User: The target is allophycocyanin subunit alpha-B from Nostoc sp.

Target sequence: TVISQVILQADDELRYPSSGELKSISDFLQTGVQRTRIVATLAENEKKIVQEATKQLWQKRPDFIAPGGNAYGERQRALCIRDFGWYLRLITYGVLAGDIEPIEKIGIIGVREMYNSLGVPVPGMVEAINSLKKASLDLLSSEDAAAAAPYFDYIIQAMS

Starting binder: QKPRFFFFMDFYKAKELLKEGTEESIEEIYNIFKEVAGGNEKRALQGFKLFQEYMGPDNPKASEIMERLYLEKLRKIEQ

Here is the predicted structure of the unmutated complex.
């Protein structure tokens, strides 16, 4: 964590943490209540969020669930619902950490290339994350939504 | 057959199987990628190789099994 990293670097240099290092820790702590509140809200409402996100996605892109679409059929739609939940959980890891690094390492590195190689539609995934973002942020205050949005946007940008 | 719409849970399962690192678990990684690719073995094998390249360095014994399985599958496709 940022606290452990500051301590280890300061000890390596045989010094107290600098004022800039202490400010970084203070900033991280000051947003901790907000970050945990966002995560708790999203986790508690996962089923509702996923239901709304899938509803909006299928309404916007009925071709995805029509014959010939990658989400056609009851099994394929169930797998999508499962994966919507996994993406939401991945995003909450970034929110909790106050950093996109968990999202990048767990869910992004190599994934775009593997999606393309396996024939999985990257643009469809991007649209799905946009739906997930809207459904999630609609449950948050404007202040909390603004704090959470960058974590959804990171995935959207990285896969676009 | 169409490829999956999403890949994330399958990717997570593949990473768990890689940590297990047995012959059986590595074969199952390939089977997962084949299913994700809608049964297309050539695409599955390409994804399997990329997975080895990105995830294999942290799991050297499993990576050796992956390389052996990759070459075996590649040979069958080219026949």

Every structure and effect here comes from computational prediction, not measurement.

The first variant swaps binder F to Y at position 5, F to L at 11 and Q to K at 46. Loop residue F5 sits among target L57, F64 and C80, F11 touches target V111 and M114, and Q46 grazes target S117. How does it compare with the start?

Expert: It falls short in predicted affinity, so the start remains the baseline. Y5 loses target L57 and F64, and L11 loses target V111. The hydroxyl may suit that greasy pocket poorly.

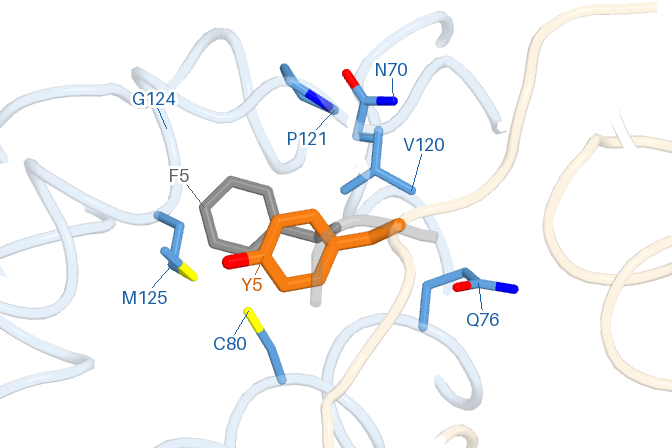
F to Y at position 5, old side chain gray and new orange, with target N70 and C80 in blue. Only one of the repeated predictions is pictured each time, with dashes for its possible hydrogen bonds; the text follows the consensus of the predictions, so the two can differ.

User: Would binding be better or worse after F to V at position 8, Q to L at 46 and Y to N at 54? F8, in helix 1, meets target W86, Y87, L90 and G107; Y54 meets target G110 and E113.

Expert: Worse, by prediction. L46 settles against target S117, but N54 makes little contact, and V8 loses target L90, G107 and a backbone hydrogen bond to D83. Valine is probably too small here.

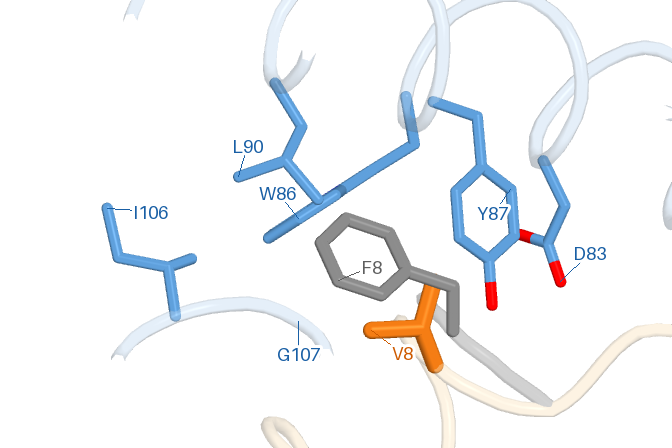
F to V at position 8, with target W86, Y87 and L90.

User: Is binding enhanced by F to L at position 5, M to G at 9 and Q to K at 46? M9 lies against target R82 and W86.

Expert: Yes, the predicted gain is large, and this becomes the baseline. L5 trades target L57 and G124 for W58, while G9 keeps only its backbone bond to target D83. Less bulk at either position may let this segment sit better.

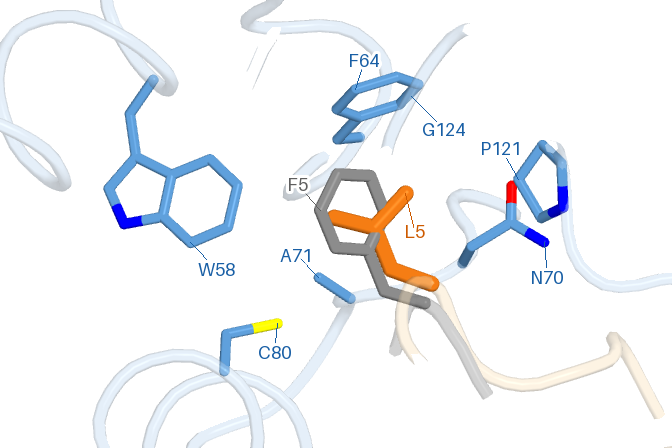
F to L at position 5, with target W58, F64 and C80.

User: How does a variant with P to I at position 3, R to L at 4 and L to F at 5 compare? P3 touches target N70 and G119; R4 rests on target L79, near R75 and R82.

Expert: It is predicted to trail the baseline. I3 adds target V120 and F5 regains its earlier contacts, while L4 only skims the surface. Restored bulk or lost packing may outweigh any relief from charge repulsion.

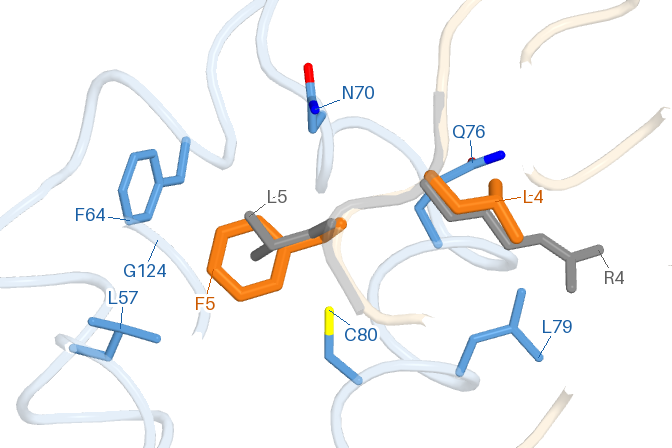
L to F at position 5 and R to L at 4, with target F64 and L79.

User: Better or worse with G to P at position 9, F to L at 11 and Y to L at 12? G9 bonds to target D83, and Y12 leans on target W86.

Expert: Worse, the model suggests. L11 and L12 keep target M114 and W86 respectively, but P9 loses the hydrogen bond. Proline has no backbone NH to donate, a plausible cause.

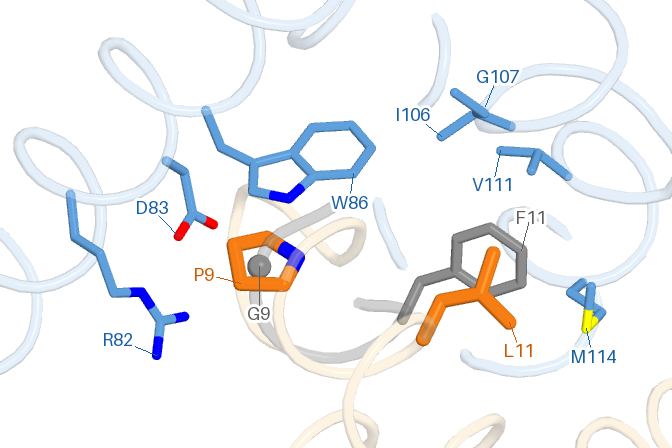
G to P at position 9 and F to L at 11, with target D83 and M114.

User: Does binding improve with P to V at position 3, F to L at 11 and Y to I at 12, which currently touch target G119, M114 and W86 respectively?

Expert: No, predicted binding is essentially unaltered, and the baseline stays. All three contacts survive; V3 adds target V120 and L11 loses target V111. These positions seem to tolerate other hydrophobic residues.

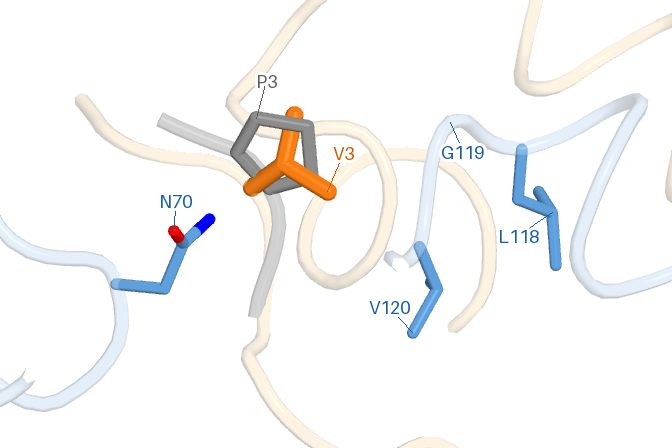
P to V at position 3, with target G119 and V120.

User: How do L to Y at position 5, Y to F at 12 and M to Q at 55 fare? L5 occupies the pocket by target W58 and F64; M55 has no stable contact.

Expert: They fall far short in predicted affinity. F12 adds target I106, and Y5 reaches target L57 and hydrogen-bonds to the G124 backbone. The added contacts don't explain the drop, though crowding might.

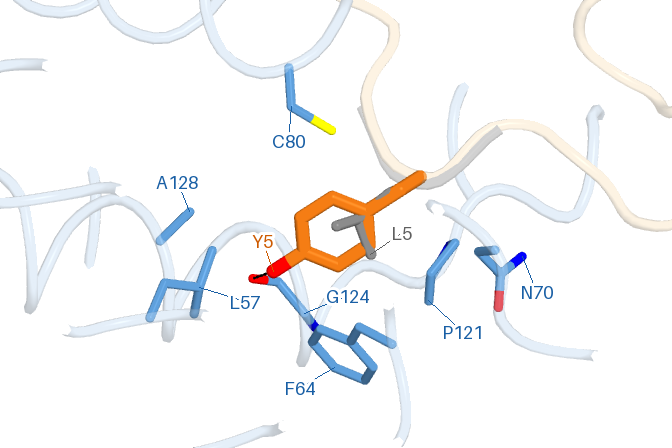
L to Y at position 5, with target L57, F64 and G124.

User: Would binding be better or worse after F to G at position 6, G to A at 9 and I to L at 77? Loop residue F6 nestles among target C80, D83, F84, M125 and A128; I77 is off the interface.

Expert: Better, as modelled, and all three carry forward. G6 hardly meets the target, but A9 packs against target R82 and W86, and binder F7 gains a backbone bond to target D83 while losing one to Y115. Removing the ring may let the loop settle.

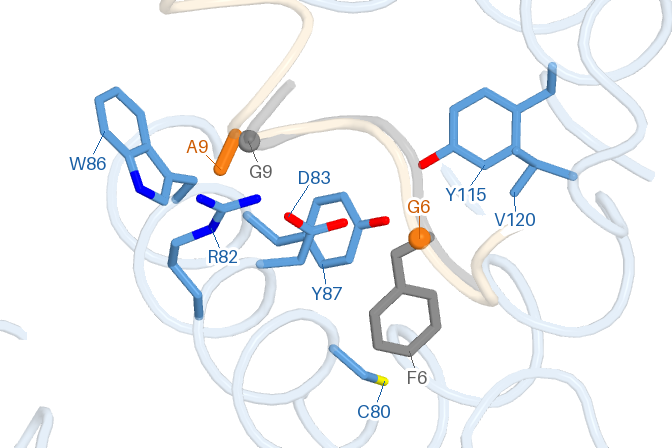
F to G at position 6 and G to A at 9, with target R82, D83 and W86.

User: Is binding enhanced by A to M at position 9, F to L at 11 and E to I at 53? A9 sits against target R82 and W86; E53 has no lasting contact.

Expert: No, it is predicted to be greatly diminished. M9 keeps alanine's partners, but binder F8 loses its backbone bond to target D83. Since L11 is tolerated in another variant, methionine's bulk is the likelier cause.

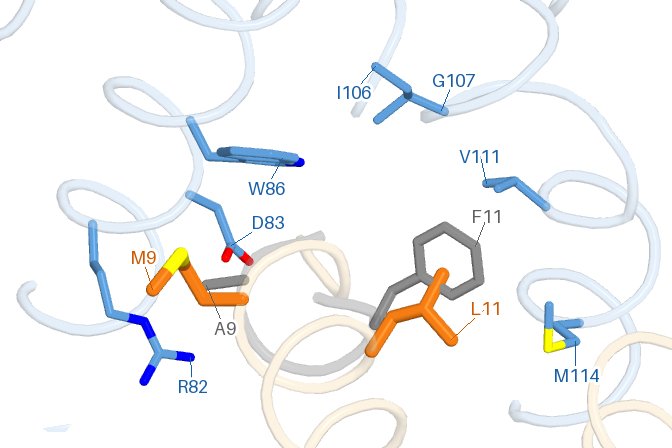
A to M at position 9 and F to L at 11, with target D83, W86 and M114.

User: How do P to V at position 3, F to L at 7 and K to Q at 46 compare with the baseline? Loop residue F7 contacts target M114, Y115, L118 and V120.

Expert: Their computed affinity is far lower. L7 loses target M114, suggesting that leucine underfills this hydrophobic pocket. V3 adds target V120, and Q46 remains peripheral.

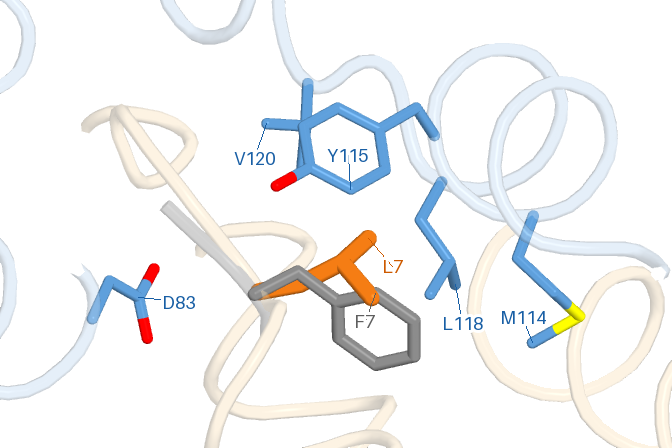
F to L at position 7, with target M114, Y115 and L118.

User: Better or worse after G to Y at position 6, F to V at 7 and R to N at 43? G6 brushes target D83 and V120; R43 touches target L118 and G119.

Expert: Much worse, by prediction. Y6 fills the space near target F84, but V7 loses target M114 and L118, and N43 loses target G119. A ring at 6 apparently cannot replace one at 7.

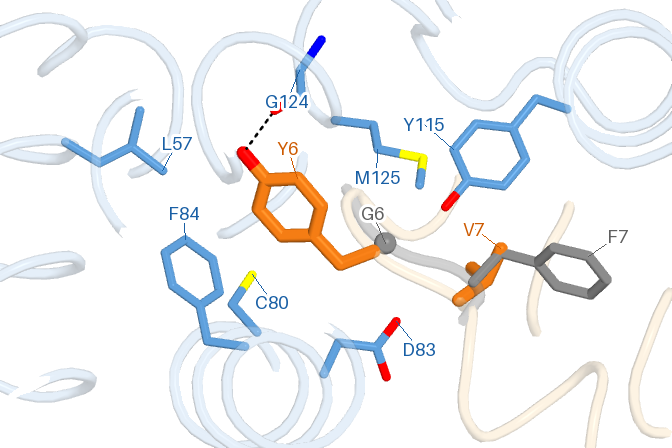
G to Y at position 6 and F to V at 7, with target F84 and Y115.

User: Is binding enhanced by R to N at position 4, F to I at 8 and F to S at 11? Their present target partners include L79, L90 and V111 respectively.

Expert: No, it is expected to weaken. N4 only grazes the target, I8 loses target L90, G107 and the D83 bond, and S11 holds no contact. Lost hydrophobic packing is the probable cost.

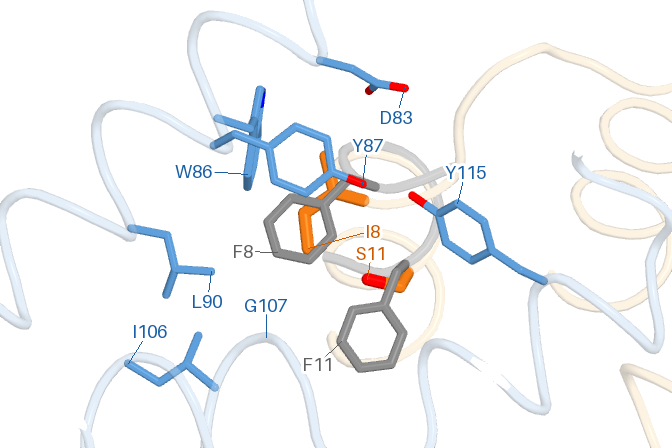
F to I at position 8 and F to S at 11, with target W86, Y87 and L90.

User: How does a variant with L to Y at position 5, F to Y at 7 and R to I at 43 compare? L5 and F7 fill the pockets by target W58 and M114.

Expert: It falls far below the baseline in predicted affinity. Y5 loses target W58 and C80, while Y7 leaves its pocket for target Q76 and L79. The cost of burying hydroxyls may rearrange the loop.

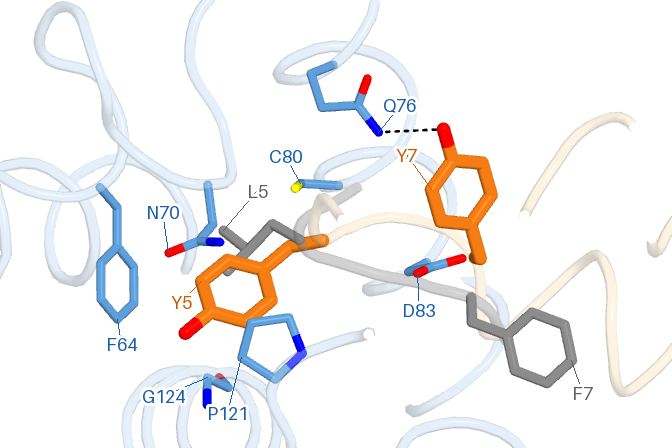
L to Y at position 5 and F to Y at 7, with target F64, Q76 and D83.

User: Would binding be better or worse after Y to L at position 12, Y to K at 54 and N to D at 59? Y12 touches target W86 and I106, Y54 in helix 3 touches target I109 and G110, and N59 has no regular partner.

Expert: Better, as predicted, making this the baseline. L12 keeps target W86, and K54 forms a salt bridge with target E113. That pairing may help, though no swap is isolated.

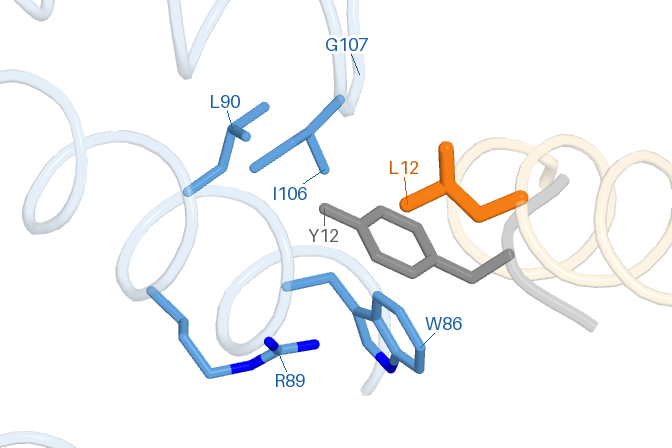
Y to L at position 12, with target W86 and I106.

User: Is binding enhanced by F to L at position 11, L to Y at 12 and K to Y at 54, replacing partners of target V111, W86 and E113 respectively?

Expert: No, predicted binding is about the same, and the baseline stays. L11 loses target V111, Y12 keeps target W86, and Y54 lies against target G110 and E113. The salt bridge thus seems dispensable, leaving the previous gain without a clear explanation.

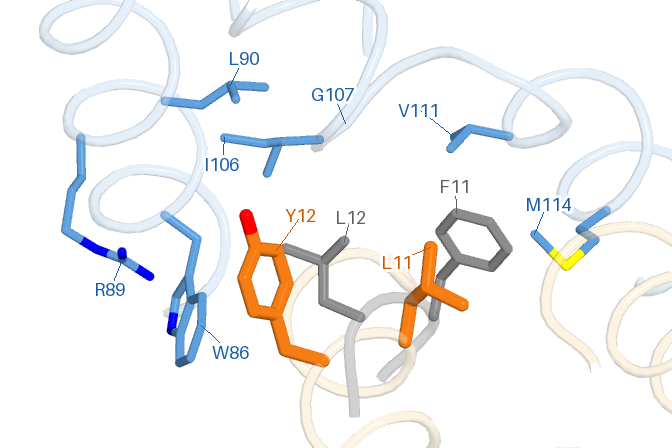
F to L at position 11 and L to Y at 12, with target W86, V111 and M114.

User: Which design is best overall, and what does this target want?

Expert: The current baseline, predicted to bind far better than the start. It carries L5, G6, A9, L12, K46, K54, D59 and L77.

Final binder: QKPRLGFFADFLKAKELLKEGTEESIEEIYNIFKEVAGGNEKRALKGFKLFQEKMGPDDPKASEIMERLYLEKLRKLEQ

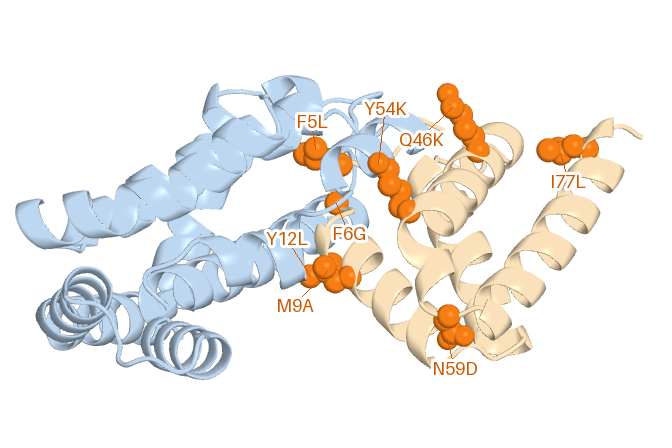
The final complex, target pale blue and binder pale orange, with changed side chains as orange spheres.

The predictions favor an interface carried by the binder's opening loop and first helix, although grouped swaps make individual credit uncertain. They favor leucine at 5 beside target W58 and F64, phenylalanine at 7 against target M114 and Y115, and phenylalanine at 8 against target W86, Y87 and L90. Small residues suit 6 and 9, with the backbone of 7 through 9 bonding to target D83. Positions 3, 11 and 12 appear to accept several hydrophobic side chains, and 54 takes lysine or tyrosine.

They disfavor aromatics at 5, smaller side chains at 7 or 8, tyrosine at 7, and methionine or proline at 9.